Scientist: The binder covers a patch of helix, strand and loop on a bleomycin resistance protein from Cyanobacteriota.

The target sequence is: MLCNVAIPMLPSRDLSRTIAFYQKLGFQASSDPNAQDLDYSIVSRETIELHFFRFAEIIPAESYAGCYLRVRDVDSLFREFQIQSLPFEGIPRLGKIANQPWGMREFYLVDLDGNLIKIGQVIAA

The starting 74-residue minibinder is: RRIKFKAPVKKSLLAEADDIIRDYGGYMERVEDSALDPDFYSVTVDASVDGMTGAEALGHADDVSKHLRVLNKQ

Structure prediction before any mutation:
């Protein structure tokens, strides 16, 4: 049965670059990635769906945009992202995976536009 | 540069919440009774974000908020 979900809508300076970035991280584009004058795009993998709207005026280091993704297998996702050899500092970057005192095993991604994507799995008792 | 936010804190756990907030480099600027639940305070957390990007500041606030939420469920 379907569950209630929330879908993030995040800003992007350049949707073609955003689509390409997330495709390398294993997402699929649900809209035409080659369309000119793209103002809105959707990427997905499994049940994760992220929407991006064009906003060329972003200053990545100053952006407070982001979301939290709760996933069933955070380690598998982290290993897939690690293959892309993203830096551990700067923008974009891939944060380290760790168990947190709030009961989540999590890592984070900062994408090309400074969006913070935190990704976590509940630590089973 | 600073970030302020309000978080609910169970009254019986105020000391533990203070320890958590200080571990993240913040402090309780204000402690008020919650208008929503008599067992809780509404705590204003204040922390410096000097030298942080927006993403780092957002992650910091999320980390503190999640830690306090888990504390409140004990």

Colleague: Every structure here is computed, and each outcome is inferred from a predicted interface rather than measured. The starting design has no reliable docking position, so its contacts are unknown.

Scientist: What happens with binder substitutions Y24->R in helix 1 and D63->W in helix 2?

Colleague: The mutant ranks worse than the start. Its placement is also uncertain, so no contact explains why.

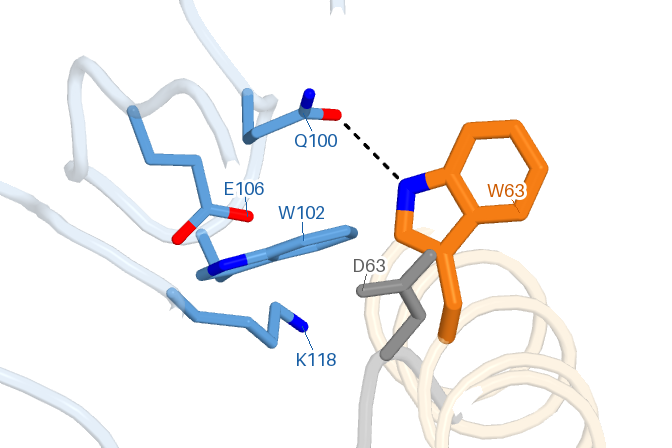
Binder D63->W with target W102, E106 and K118; in close-ups the old side chain is gray, the new one orange and target residues blue. Here and below, any dashes link polar atoms that lie close in one sampled model; some don't hold up in repeat predictions, and the text doesn't count them.

Scientist: And Y24->T, with A55->F and K66->P in helix 2?

Colleague: Computed binding goes down, again without a settled pose. Proline may disrupt the helix, but its effect isn't isolated.

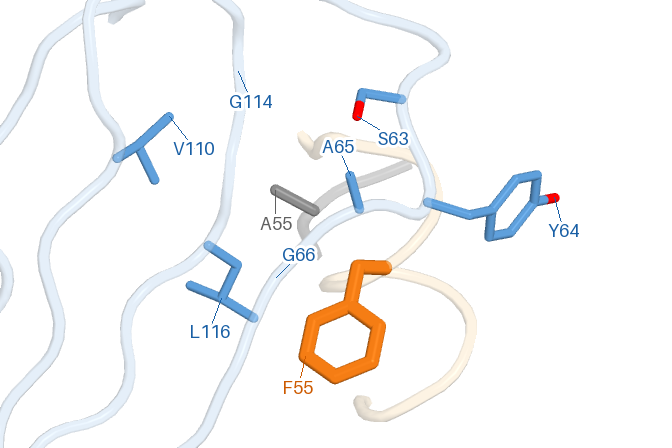
Binder A55->F with target Y64, V110 and L116.

Scientist: What about R1->I at the N-terminus, with A55->G and D63->E?

Colleague: That ranks worse, with no dependable interface to interpret.

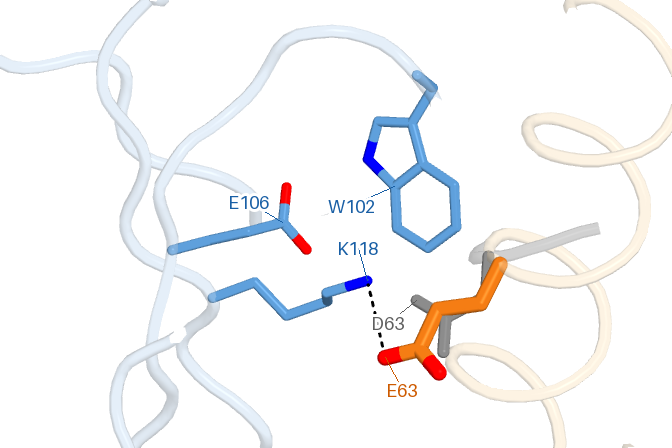
Binder D63->E with target W102, E106 and K118.

Scientist: Suppose helix 2 takes E56->R, L58->F and K66->H.

Colleague: The mutant is predicted to bind more weakly. Docking remains unresolved, and the start remains the current lead.

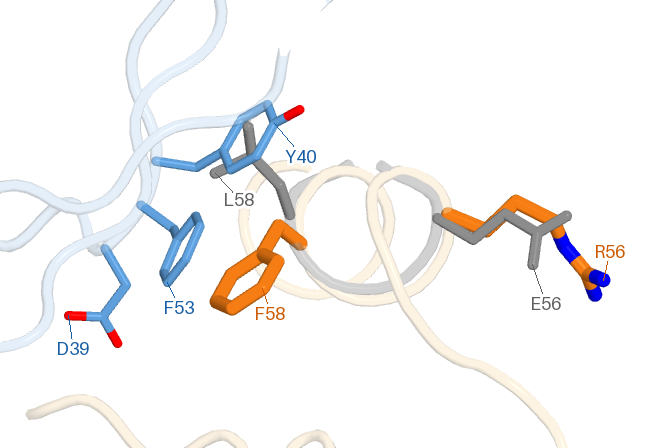
Binder L58->F and E56->R with target D39, Y40 and F53, the old binder overlaid on the new pose.

Scientist: And G59->S alone, in that same helix?

Colleague: It ranks far better and becomes the current lead. A well-defined pose appears, with binder S59 hydrogen-bonding to target K118. Serine offers a hydroxyl to the lysine and is less flexible than glycine, so it probably both anchors and steadies helix 2.

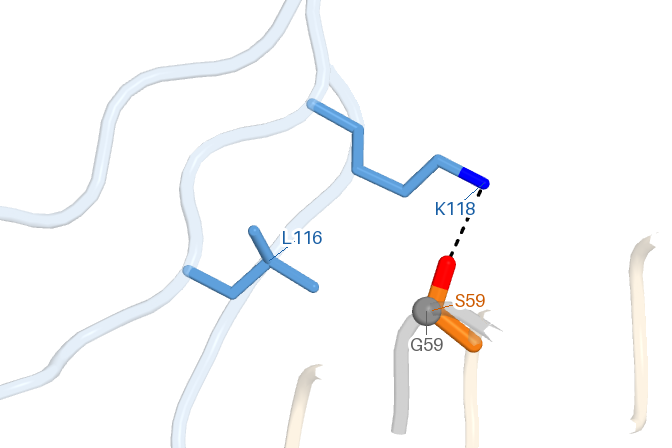
Binder G59->S with target L116 and K118.

Scientist: From that lead, what does Y24->I do? The tyrosine only grazes target W102.

Colleague: It is predicted to be strongly deleterious. Isoleucine makes no lasting target contact. Losing such a light touch hardly explains the drop, so tyrosine may also support the binder's fold.

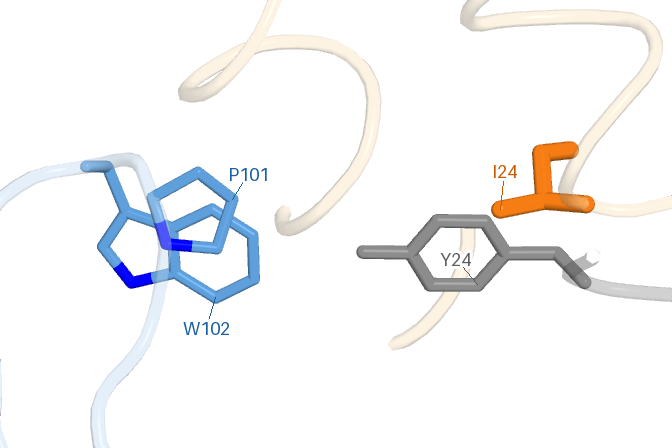
Binder Y24->I with target P101 and W102.

Scientist: Consider E56->R and L58->M. Binder E56 forms a salt bridge with target R93 and touches L116, while L58 rests against target Y64.

Colleague: Computed binding falls sharply, and the pose becomes unreliable. Placing arginine beside target R93 plausibly turns attraction into repulsion, though the methionine could contribute.

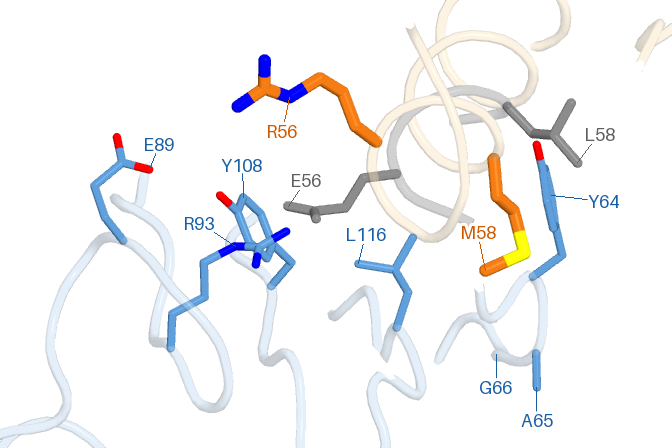
Binder L58->M and E56->R with target Y64, R93 and L116.

Scientist: What about T53->S, A55->T and K66->N? T53, in the loop before helix 2, touches target A61. A55 makes a backbone hydrogen bond with target S63 and nestles against Y64 and L116. K66 lies against target W102, near the similarly charged K118.

Colleague: The mutant ranks far worse and has no clear placement. Branched threonine may crowd the backbone pairing, and the shorter residues at 53 and 66 may give up packing.

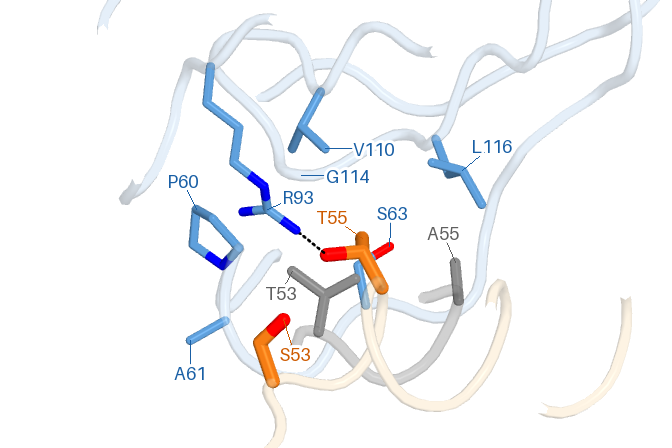
Binder A55->T and T53->S with target A61, S63 and L116.

Scientist: And G54->F, E56->D and K66->R? Binder G54, in helix 2, also hydrogen-bonds backbone to backbone with target S63; the others contact R93, L116 and W102 as before.

Colleague: It is predicted to bind much more weakly. F54 bonds to the backbone of target A61 and meets E62 and Y64. D56 keeps the salt bridge but leaves L116. R66 touches target Y68 and W102, near positive R70 and K118. Despite further new contacts, binder A55 loses its hold on S63, Y64 and L116, which suggests the helix has shifted unfavorably.

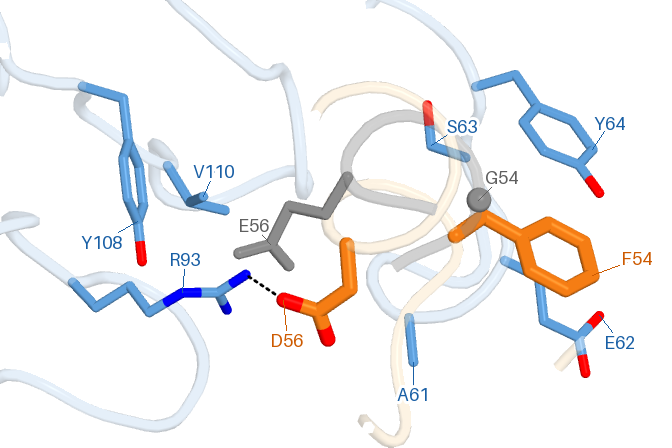
Binder G54->F and E56->D with target A61, E62, Y64 and R93.

Scientist: Take A55->G, E56->D and K66->L, at the binder residues facing target S63, R93 and W102, respectively.

Colleague: Together they are predicted to be very damaging, and no trustworthy pose remains. Glycine removes the methyl beside target Y64 and L116, and aspartate has less reach, so lost packing is one possible cause.

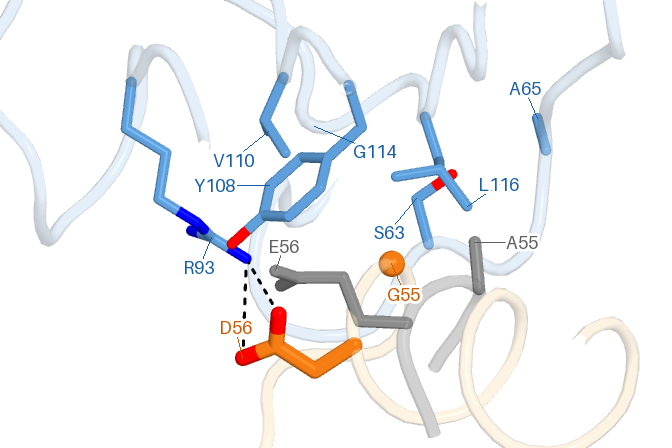
Binder A55->G and E56->D with target S63, R93 and L116.

Scientist: What if A55->G and E56->D come instead with S59->A, at the serine bonded to target K118?

Colleague: That also ranks far worse, with uncertain docking. Alanine cannot make serine's side-chain hydrogen bond, but the other two substitutions occur in the previous mutant too, so I can't single it out.

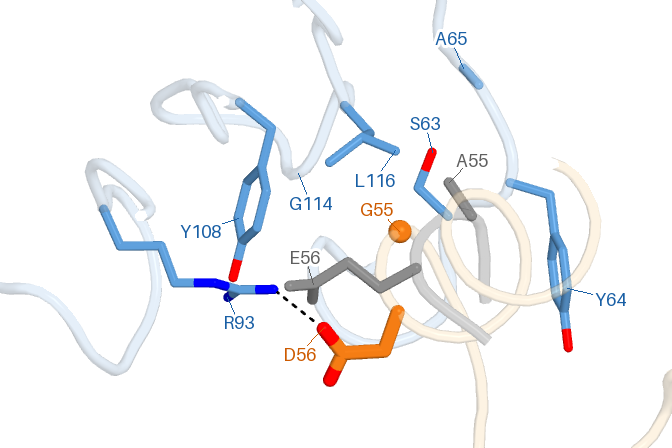
Binder A55->G and E56->D with target Y64, R93 and L116.

Scientist: How about A35->S, P38->D and G54->A? The first two are loop residues without steady target contacts, and G54 pairs with the backbone of target S63.

Colleague: Computed binding goes up, and all three carry into the current lead. The loop residues still make no stable contact. A54 bonds to the backbone of target A61 and fits against E62 and Y64. A methyl may add packing and favor the helix without phenylalanine's bulk, although the loop changes could matter too.

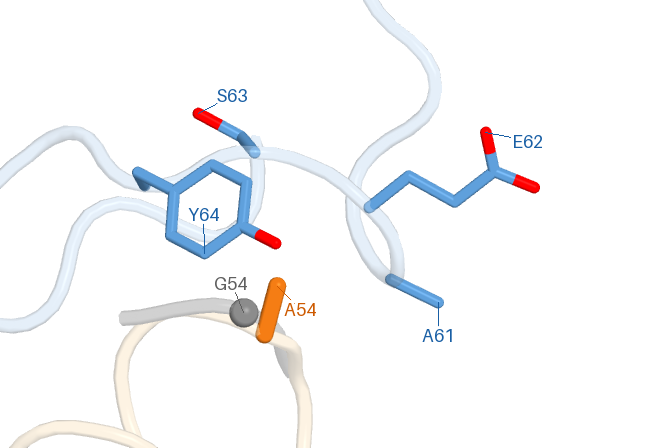
Binder G54->A with target A61, E62, S63 and Y64.

Scientist: Then K4->R and E56->M? K4, in strand 1, has no persistent target contact. In this lead, E56 has its salt bridge to target R93, hydrogen-bonds to Y108 and touches V110 and L116.

Colleague: The mutant ranks better and takes over as the current lead. R4 stays out of contact, while M56 lies against target R93, Y108 and V110. The salt bridge is evidently dispensable here. A flexible, nonpolar chain may suit these surroundings without the cost of stripping water from a charge, though R4 could share the credit.

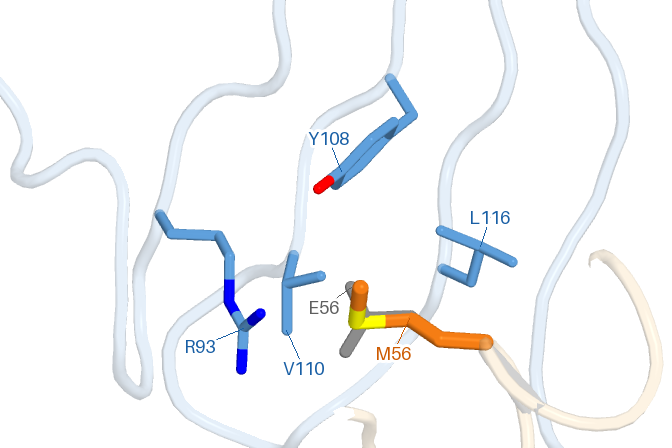
Binder E56->M with target R93, Y108, V110 and L116.

Scientist: What of A54->V and V70->S? A54 meets target A61, E62 and Y64, and V70, further along helix 2, touches target W102.

Colleague: Predicted binding is much weaker. V54 keeps the same partners, while S70 trades the tryptophan contact for a hydrogen bond to the backbone of target P101. That may be poor compensation for hydrophobic packing, and valine may also suit the helix less well than alanine.

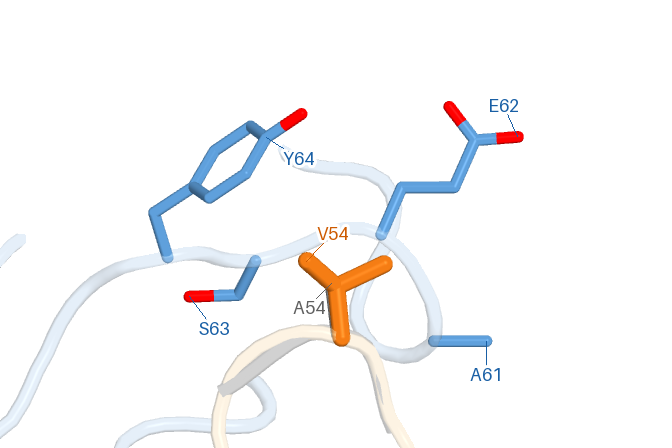
Binder A54->V with target A61, E62, S63 and Y64.

Scientist: And K66->F alone? That lysine lies against target W102, close to positive K118.

Colleague: It is predicted to be highly deleterious, leaving no convincing pose. Removing a like charge and offering an aromatic partner isn't enough. Lysine's long, flexible chain and positive tip may suit the tryptophan ring especially well, since every mutant replacing it so far ranks worse, though only this one isolates the position.

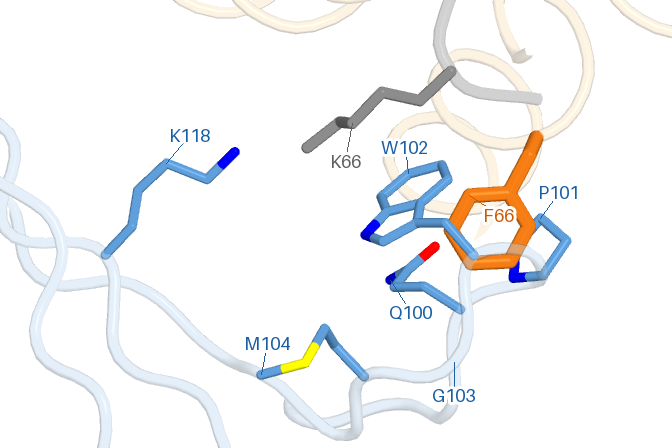
Binder K66->F with target P101, W102 and K118, overlaid on the earlier design's pose.

Scientist: What about T53->Y and H67->V? T53 now touches target A61 and I91, and H67, in helix 2, rests on target P101.

Colleague: Computed binding drops steeply, and the placement becomes doubtful. Tyrosine may be too large for threonine's niche, or valine may cover the proline less well than histidine's ring.

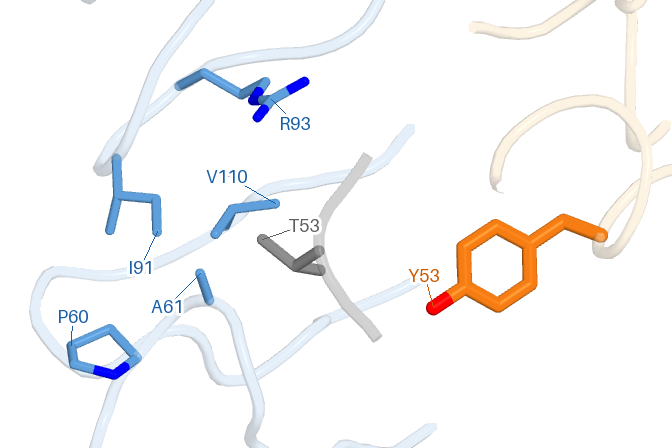
Binder T53->Y with target A61, I91 and R93, overlaid on the earlier design's pose.

Scientist: And M56->F, L58->I and D63->Y? M56 meets target R93, Y108 and V110, and L58 meets Y64. D63 touches target W102 and forms a salt bridge with K118, near negative E106.

Colleague: This mutant ranks far worse, with no secure pose. Tyrosine removes the charge that pairs with K118, and the stiffer residues at 56 and 58 may fit poorly. Their effects can't be separated.

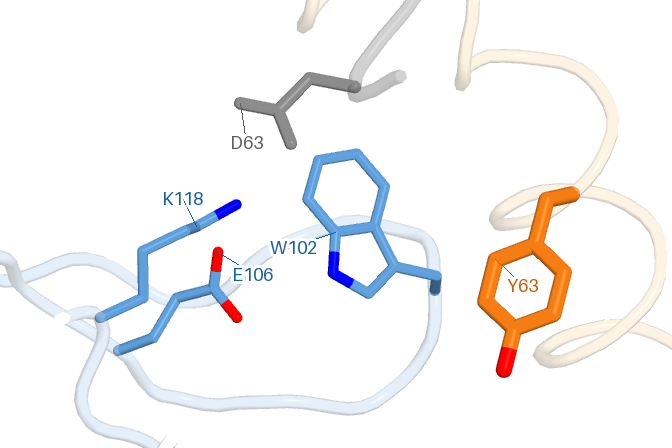
Binder D63->Y with target W102, E106 and K118, overlaid on the earlier design's pose.

Scientist: Which design is best overall?

Colleague: The one carrying K4->R, A35->S, P38->D, G54->A, E56->M and G59->S. It ranks far better than the start and has a confidently predicted interface.

Its sequence is: RRIRFKAPVKKSLLAEADDIIRDYGGYMERVEDSSLDDDFYSVTVDASVDGMTAAMALSHADDVSKHLRVLNKQ

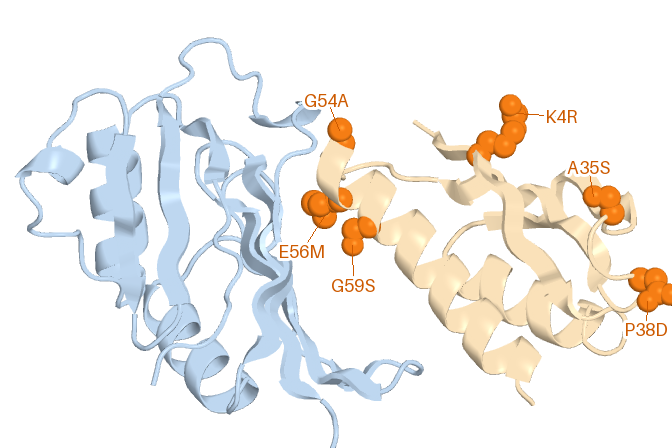
The whole final complex, with the target pale blue, the binder pale orange and side chains that differ from the start as orange spheres.

Scientist: So what does this target want from a binder?

Colleague: The predictions favor an interface built on helix 2 and the loop before it. Small alanines at binder positions 54 and 55 accompany backbone bonds to target A61 and S63. Binder T53 touches target A61 and I91, L58 covers Y64, and flexible, nonpolar M56 fits against R93, Y108 and V110. Target K118 is best served by serine at 59, the clearest single gain, alongside aspartate at 63. Binder K66 and V70 pack against target W102, with H67 against P101.

The predictions argue against phenylalanine at 66 and isoleucine at 24, each tested alone. Less certainly, because the substitutions come in groups, they disfavor bulky residues at 53 to 55, glycine at 55, arginine or aspartate at 56, an aromatic at 63 and serine at 70.